Mutating a nanobody against a Bacteroidales peptidyl-prolyl cis-trans isomerase

The target, a peptidyl-prolyl cis-trans isomerase from Bacteroidales: MYYRKKQKRPNPYKEANEAFLEAKAREEGIVALDNGVLYKVLEKGGGTRTPTPRGIVYVHYTGRLIDGTVFDTTEGEALPALFRVNELIMGWQIALTRMHEGDTWEVYIPAKWAYGATKMDDIPAYSTLVFTMTLVKIER

The starting binder, a nanobody (VHH) of 116 residues: EVQLVESGGGQVETGGSLRLSCQASGSVSSINAMAWFRQRPGKEREFVATIILLIDLPTYGSSVKGRFTISRDNAKSTVYLQMNSLKPEDTAVYYCYARMFLGKSWGQGTQVTVSS

Here is the predicted structure of the unmutated complex.
Amino acid sequence: MYYRKKQKRPNPYKEANEAFLEAKAREEGIVALDNGVLYKVLEKGGGTRTPTPRGIVYVHYTGRLIDGTVFDTTEGEALPALFRVNELIMGWQIALTRMHEGDTWEVYIPAKWAYGATKMDDIPAYSTLVFTMTLVKIER
Amino acid sequence: EVQLVESGGGQVETGGSLRLSCQASGSVSSINAMAWFRQRPGKEREFVATIILLIDLPTYGSSVKGRFTISRDNAKSTVYLQMNSLKPEDTAVYYCYARMFLGKSWGQGTQVTVSS
């Protein structure tokens, strides 16, 4: 009985999102975490506190797909968004727990730490997500 | 997906009061905060009030603090804006807004007109 290898179906979008991360990881200023999240520090804040997983934070952000399409932003909003850290996608939890108050990072989140193979409204399946994130304040 | 419907707009004399309502429907459990914004004639949309549902915390824009009160009815997924001591400069289209993680929704707006 012959064993036949299963052909992978081509998924150019998934491949492009993975290639984007591979290329990004080689760029100047990029920090690669063991879990595959990448970030670049855009501005250091003056704070010394870092959120805990059970903490509540105020965040300003802009989220983009790899082609630059914005799927959400707090730009133009009077107040930053308020979230409990451990209720967010894992890529956000990973980034926020390493940030200090006032930090602005650009964070690159592999699909496995975001929505994976699940399509969300304006976010296709297998998307790498790119965030500019400012940790405005740690509420508690 | 979340849909928002405002009601309660209308015309009122200076010094009067109005109460706006915004009912959310759809994935209402995903809503993190609800807010009111307004757009005055010839101006950009501006923040009025918000209530952060996680900690039940209202916050107000400086031009309305002390005159407007945001509140909610948890059982009905409804947020209210009680507007007291109205002035002609409060004349605007008032929009309901819902913030979700990585998403937001706007209502269609309701007109408030304050006559002198």
């Amino acid at each position: 009985m012959y064993y036949r290898k299963k052909q992978k179906r081509p998924n150019p979008y998934k491949e492009a999102n993975e290639a984007f991360l591979e290329a990004k990881a080689r760029e100047e200023g990029i920090v690669a975490l063991d879990n595959g999240v990448l970030y670049k520090v855009l501005e250091k804040g003056g704070g010394t506190r870092t959120p805990t997983p059970r903490g509540i934070v105020y965040v300003h952000y802009t989220g983009r797909l790899i082609d630059g399409t914005v799927f959400d932003t707090t730009e133009g909003e009077a107040l930053p968004a308020l979230f409990r850290v451990n209720e967010l996608i894992m890529g956000w939890q990973i980034a926020l727990t390493r940030m200090h108050e006032g930090d602005t990072w650009e964070v690159y989140i592999p699909a496995k730490w975001a929505y994976g193979a699940t399509k969300m409204d304006d976010i296709p399946a297998y998307s790498t997500l790119v965030f500019t994130m400012t940790l405005v304040k740690i509420e508690r | 997906e979340v849909q928002l419907v405002e009601s309660g707009g209308g015309q009122v004399e200076t010094g009067g009061s109005l109460r706006l309502s915004c009912q959310a429907s759809g994935s209402v459990s995903s809503i993190n905060a609800m807010a009111w914004f307004r757009q005055r004639p010839g101006k950009e949309r501006e923040f009025v009030a918000t209530i952060i549902l996680l900690i039940d915390l209202p916050t107000y824009g400086s031009s309305v603090k002390g005159r407007f009160t945001i509140s909610r009815d948890n059982a009905k997924s409804t947020v209210y804006l009680q507007m007291n001591s109205l002035k002609p400069e409060d004349t605007a289209v008032y929009y309901c807004y819902a913030r979700m993680f990585l998403g937001k929704s706007w209502g269609q707006g309701t007109q408030v007109t304050v006559s002198s």

The site on the target combines aromatic and aliphatic residues (Y61, F71, F83, L88, I89, W92, Y115, F131), the acidic D72 and E77, and a further nonpolar surface around I56, L79 and L82. All structures and binding outcomes here come from computation, and none has been measured.

Numbering runs sequentially along each chain and follows no antibody scheme. Every mutation is made in the binder, on the working design, meaning the best design so far, and is judged against it.

1. Suppose someone swaps in F101G in CDR3. Would that be an upgrade for binding? Prediction: No, a large downgrade. F101 rests against target F83, L88, I89 and W92, and the mutant cannot be placed reliably on the target. Glycine has no side chain, so the mutation probably removes a hydrophobic anchor and may also loosen the loop.

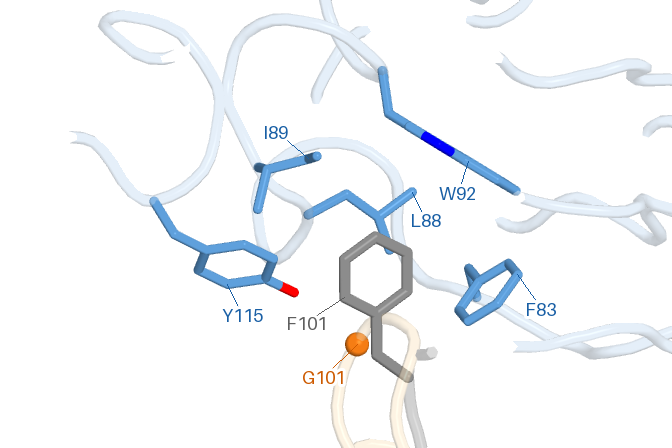
F101G beside target F83, L88, I89 and W92, with the old side chain in gray, the new residue in orange and the target's residues in blue. In every panel, a dashed line is a polar contact in that particular model; only those that persist from model to model count as bonds in the text.

2. Does L57K in CDR2 improve binding, or is it a liability? Prediction: It improves binding. Leucine and lysine both only graze target Y58, so the contacts do not explain the gain. L57K enters the working design.

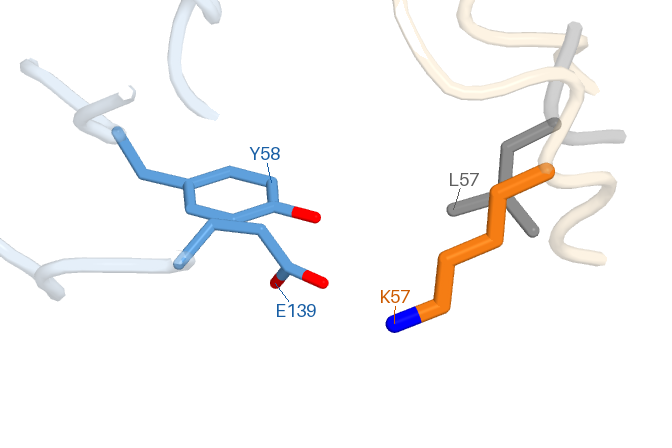
L57K near target Y58 and E139.

3. Is L102F in CDR3 favourable or unfavourable for binding? Prediction: Strongly unfavourable. L102 nestles among target Y61, F71, Y115 and F131, and its backbone hydrogen-bonds to Y61. Phenylalanine also reaches target D72, I89 and W92, but that bond disappears. Binder R99 loses its bond to the target T73 backbone, and binder T59 leaves target L79. The larger ring may keep the loop from seating properly.

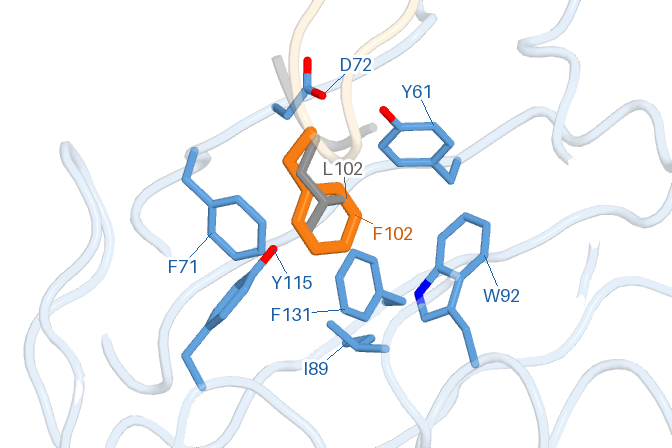
L102F among target Y61, F71, D72, W92, Y115 and F131.

4. Does the R99T mutant, altered in CDR3, outperform the working design at binding? Prediction: No, it underperforms badly. R99 forms salt bridges with target D72 and E77, hydrogen-bonds to target Y61 and the T73 backbone, and leans on target A81. No dependable complex emerges with threonine, which is uncharged and presumably too short to sustain this network.

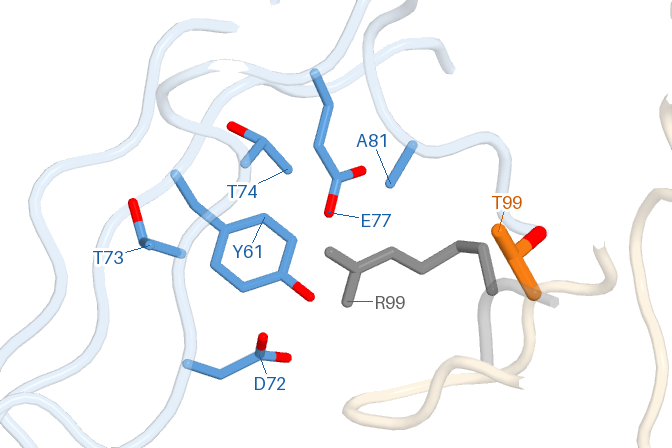
R99T with target Y61, D72, T73, E77 and A81.

5. For the G103S mutant, in which direction does binding change, if at all? Prediction: Upward; binding improves. Both residues hydrogen-bond to target D72 through their own backbone, so the contacts offer no explanation. Serine is less flexible than glycine and may steady CDR3. G103S is carried forward.

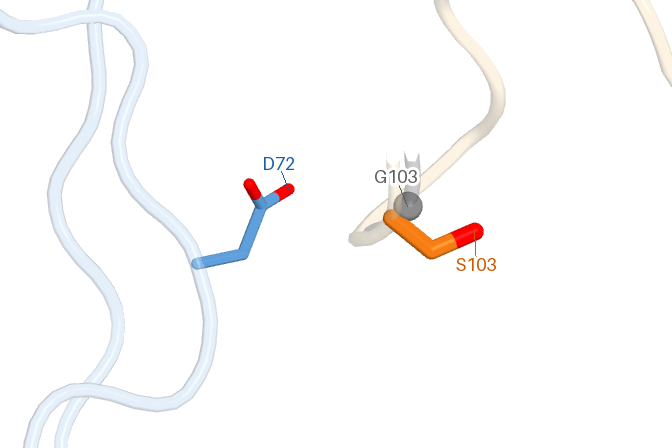
G103S next to target D72.

6. With S103 in place, would L102F be a step backward for this binder? Prediction: Yes, binding worsens sharply. Phenylalanine keeps leucine's neighbours, which now include target W92, and adds target I89, while binder I55 picks up target E139. The backbone bond to target Y61 is again lost, suggesting that extra contact does not make up for a poorer fit.

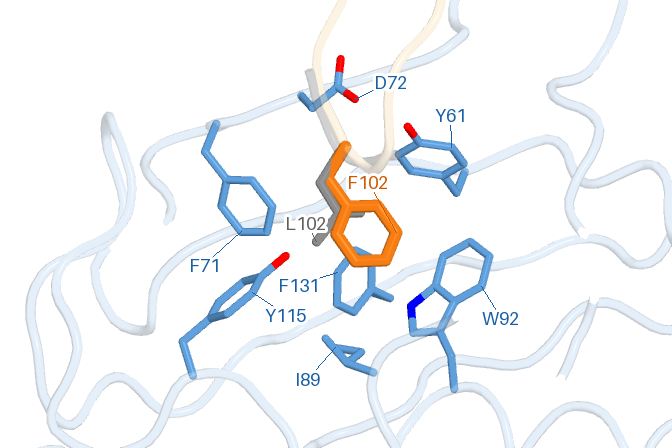
L102F with target Y61, F71, I89, W92, Y115 and F131.

7. Suppose R99L is swapped in. Would that be an upgrade for binding? Prediction: No, a severe downgrade. Arginine's links to target Y61, D72, T73 and E77 give way to a mutant with no well-defined placement. Leucine offers nonpolar bulk, but its side chain forms neither salt bridges nor hydrogen bonds, which is the likely problem.

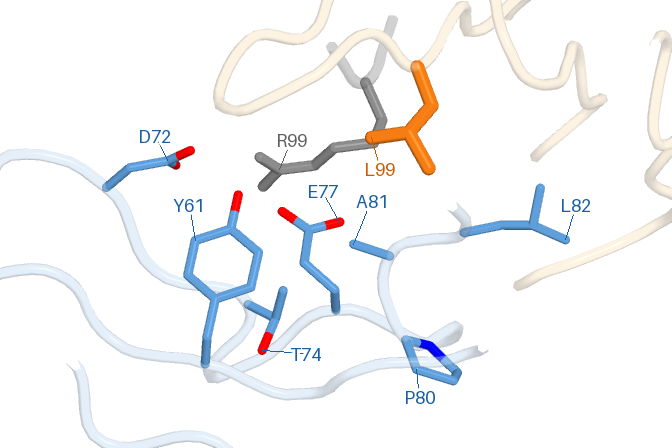
R99L near target Y61, D72, E77 and A81.

8. Does L102K improve binding, or is it a liability? Prediction: It is a major liability. Leucine is surrounded by target Y61, F71, W92, Y115 and F131, whereas the lysine mutant yields no trustworthy bound structure. Burying a charge among these rings is probably too costly.

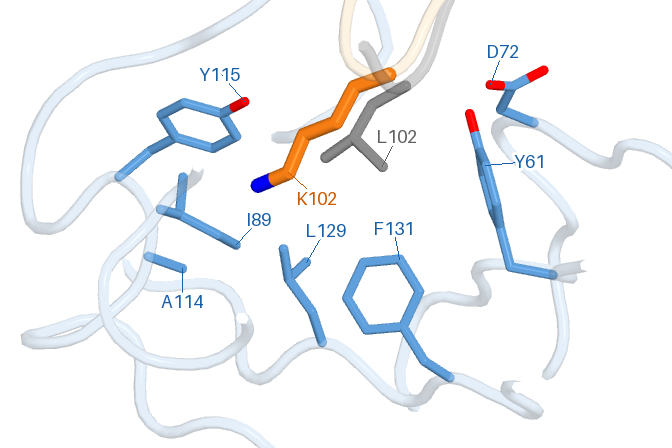
L102K laid onto the earlier design's pose, with target Y61, D72, I89, Y115 and F131.

9. Is Y97E in CDR3 favourable or unfavourable for binding? Prediction: Unfavourable. Y97 hydrogen-bonds to target E77. Glutamate instead puts a negative charge close to that acid, probably turning an attraction into a repulsion.

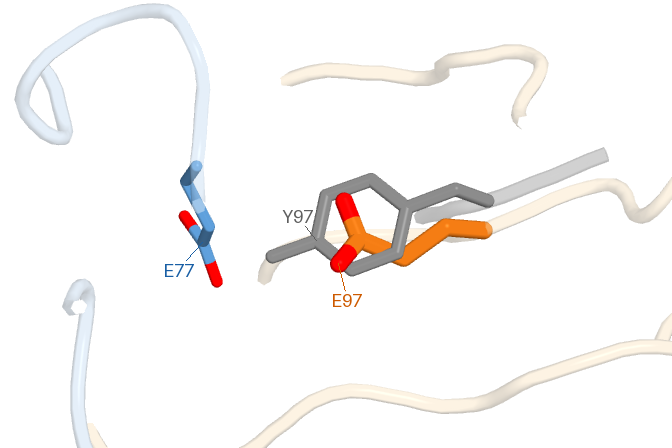
Y97E beside target E77.

10. Does the I52L mutant, altered in CDR2, outperform the working design at binding? Prediction: Yes, it outperforms. Isoleucine touches target L82, and leucine keeps that contact while reaching target Y58. Binder F47, L54 and I55 also gain contacts with target L79, F83 and E139, respectively. The two side chains are isomers, so the benefit seems to come from shape. I52L joins the working design.

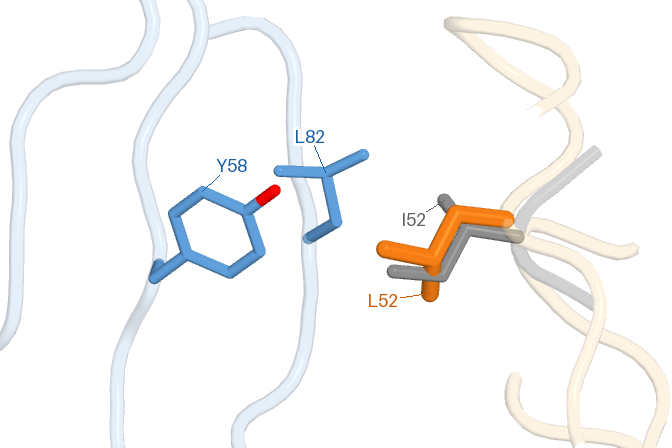
I52L with target Y58 and L82.

11. For L102F on the design that now carries L52, which way does binding move, if at all? Prediction: Downward; binding deteriorates. The ring gains target L88 and I89 but gives up target F71, Y115 and the backbone bond to Y61. Binder F101 meanwhile loses target I89 and W92 and meets E87, as though the adjacent rings compete for room.

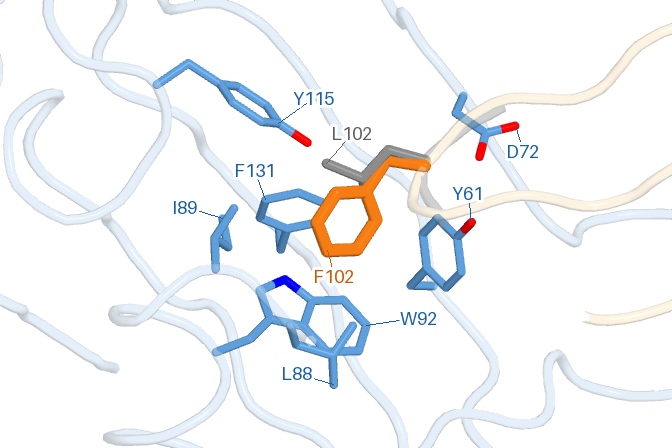
L102F amid target Y61, L88, I89, W92, Y115 and F131.

12. Would K104H in CDR3 be a step backward for this binder? Prediction: No, a step forward. Lysine forms a salt bridge with target E77 and a hydrogen bond to the target T73 backbone. Histidine trades both for a hydrogen bond to target D72. This may help secure the loop where binder R99 and S103 already meet that acid, though the contacts alone do not show why the trade pays. K104H is kept.

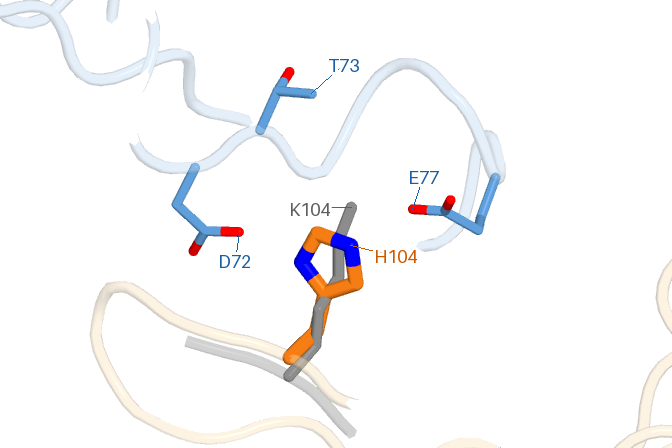
K104H near target D72, T73 and E77.

13. Suppose someone introduces T50W in CDR2. Would that be an upgrade for binding? Prediction: No, a downgrade. Both side chains lie against target L79. Around target E77, binder Y97 gains a hydrogen bond and R99 a salt bridge, while binder framework residues F37 and W106 lose contact. The large ring may shift this part of the interface, which seems to suit a small polar residue better.

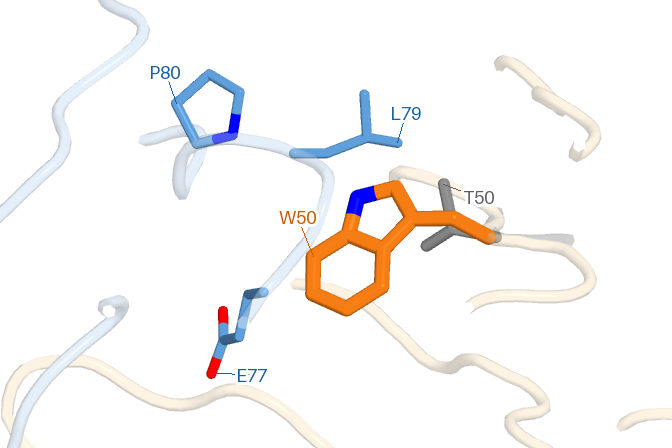
T50W with target E77, L79 and P80.

14. Does N32I in CDR1 improve binding, or is it a liability? Prediction: It is a serious liability. Either residue touches target F83, but with isoleucine, binder F37 and F47 come off target L79 and binder L54 comes off target F83. Binder F47, T59 and Y97 gain contacts with target A78, L79 and E77, respectively. The branched side chain may nudge the binder into a poorer position, although the size of the loss is not obvious from these exchanges.

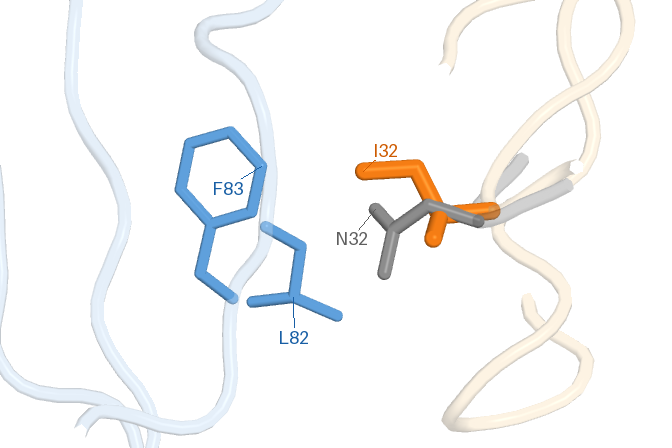
N32I beside target L82 and F83.

15. Is L54S in CDR2 favourable or unfavourable for binding? Prediction: Highly unfavourable. Leucine covers target I56, L82, F83 and R84, while serine only brushes L82. Binder I55 also loses target L82 and E139, and binder F37 loses target L79. New contacts from binder F47, T59 and Y97 apparently cannot replace this largely hydrophobic packing.

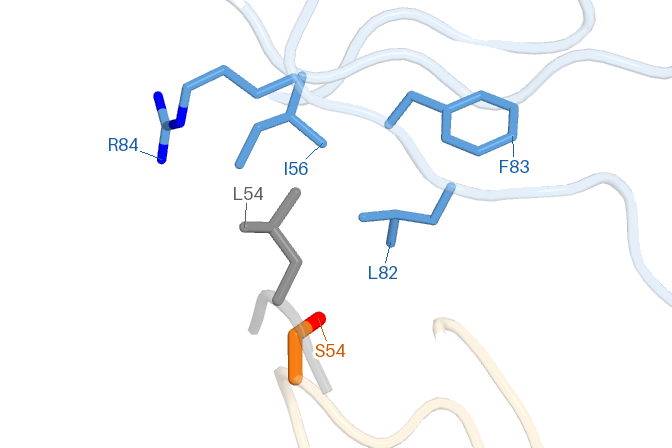
L54S with target I56, L82, F83 and R84.

16. Does the T50V mutant outperform the working design at binding? Prediction: No, it underperforms. Valine meets target L79 just as threonine does, so the contacts leave the result unexplained. Since both tryptophan and the similarly sized valine fall short, threonine's hydroxyl may matter.

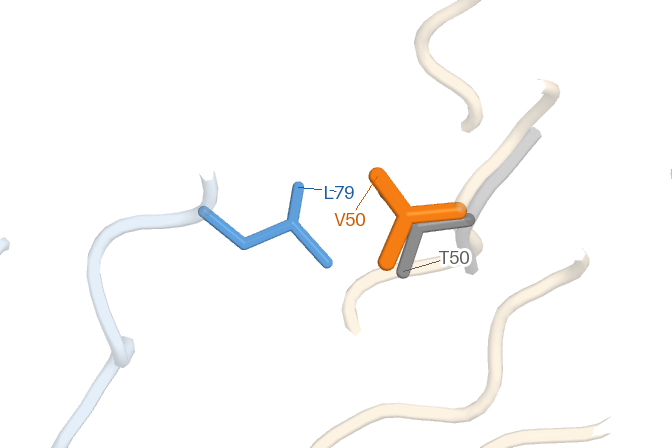
T50V next to target L79.

17. For the R99F mutant, what is the direction of any change in binding? Prediction: Steeply downward. In the working design, R99 has a salt bridge to target D72, hydrogen bonds to target Y61 and the T73 backbone, and contact with target A81. The mutant finds no convincing binding position. Like threonine and leucine, phenylalanine lacks the long, positively charged side chain that this spot appears to need.

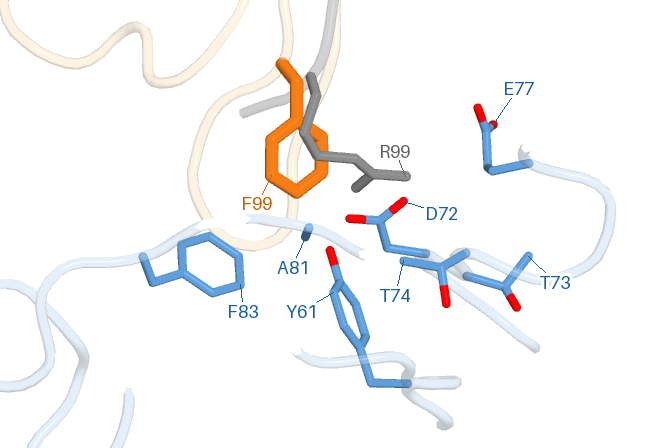
R99F among target Y61, D72, T73, E77 and A81.

The best design overall carries I52L, L57K, G103S and K104H. It is predicted to bind far better than the starting nanobody, and its interface is modelled with confidence.

Its sequence: EVQLVESGGGQVETGGSLRLSCQASGSVSSINAMAWFRQRPGKEREFVATILLLIDKPTYGSSVKGRFTISRDNAKSTVYLQMNSLKPEDTAVYYCYARMFLSHSWGQGTQVTVSS

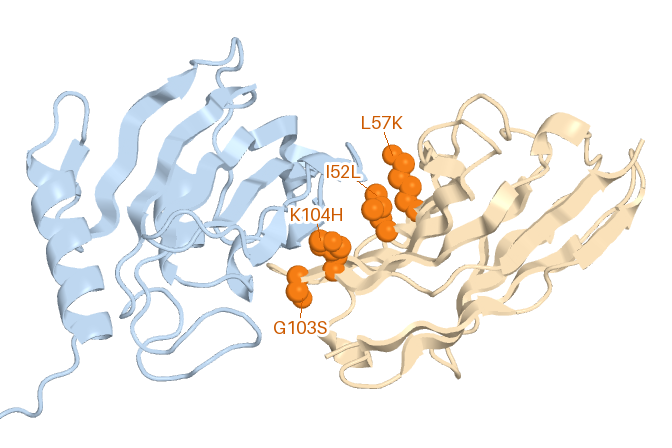
The whole final complex, with the target in pale blue, the binder in pale orange and the side chains that differ from the start as orange spheres.

Against this target, the predictions favour a binder anchored by CDR3. They call for arginine at 99 to engage target D72, Y61 and T73, a large hydrophobic residue such as phenylalanine at 101 against target F83, L88, I89 and W92, and leucine at 102 to fit among the target's rings while its backbone bonds to Y61. Serine at 103 and histidine at 104 are preferred beside target D72.

Outside that loop, the predictions favour leucines at binder positions 52 and 54 over target L82, threonine at 50 and asparagine at 32. Lysine is preferred to leucine at 57, on the fringe of the interface.

The changes to avoid in the binder are removing the charge at 99, cutting back the hydrophobic side chains at 54 or 101, placing a ring or a positive charge at 102, and setting an acid at 97 against target E77. Nonpolar replacements at binder positions 32 and 50 are also predicted to weaken binding, even though they keep the local contact.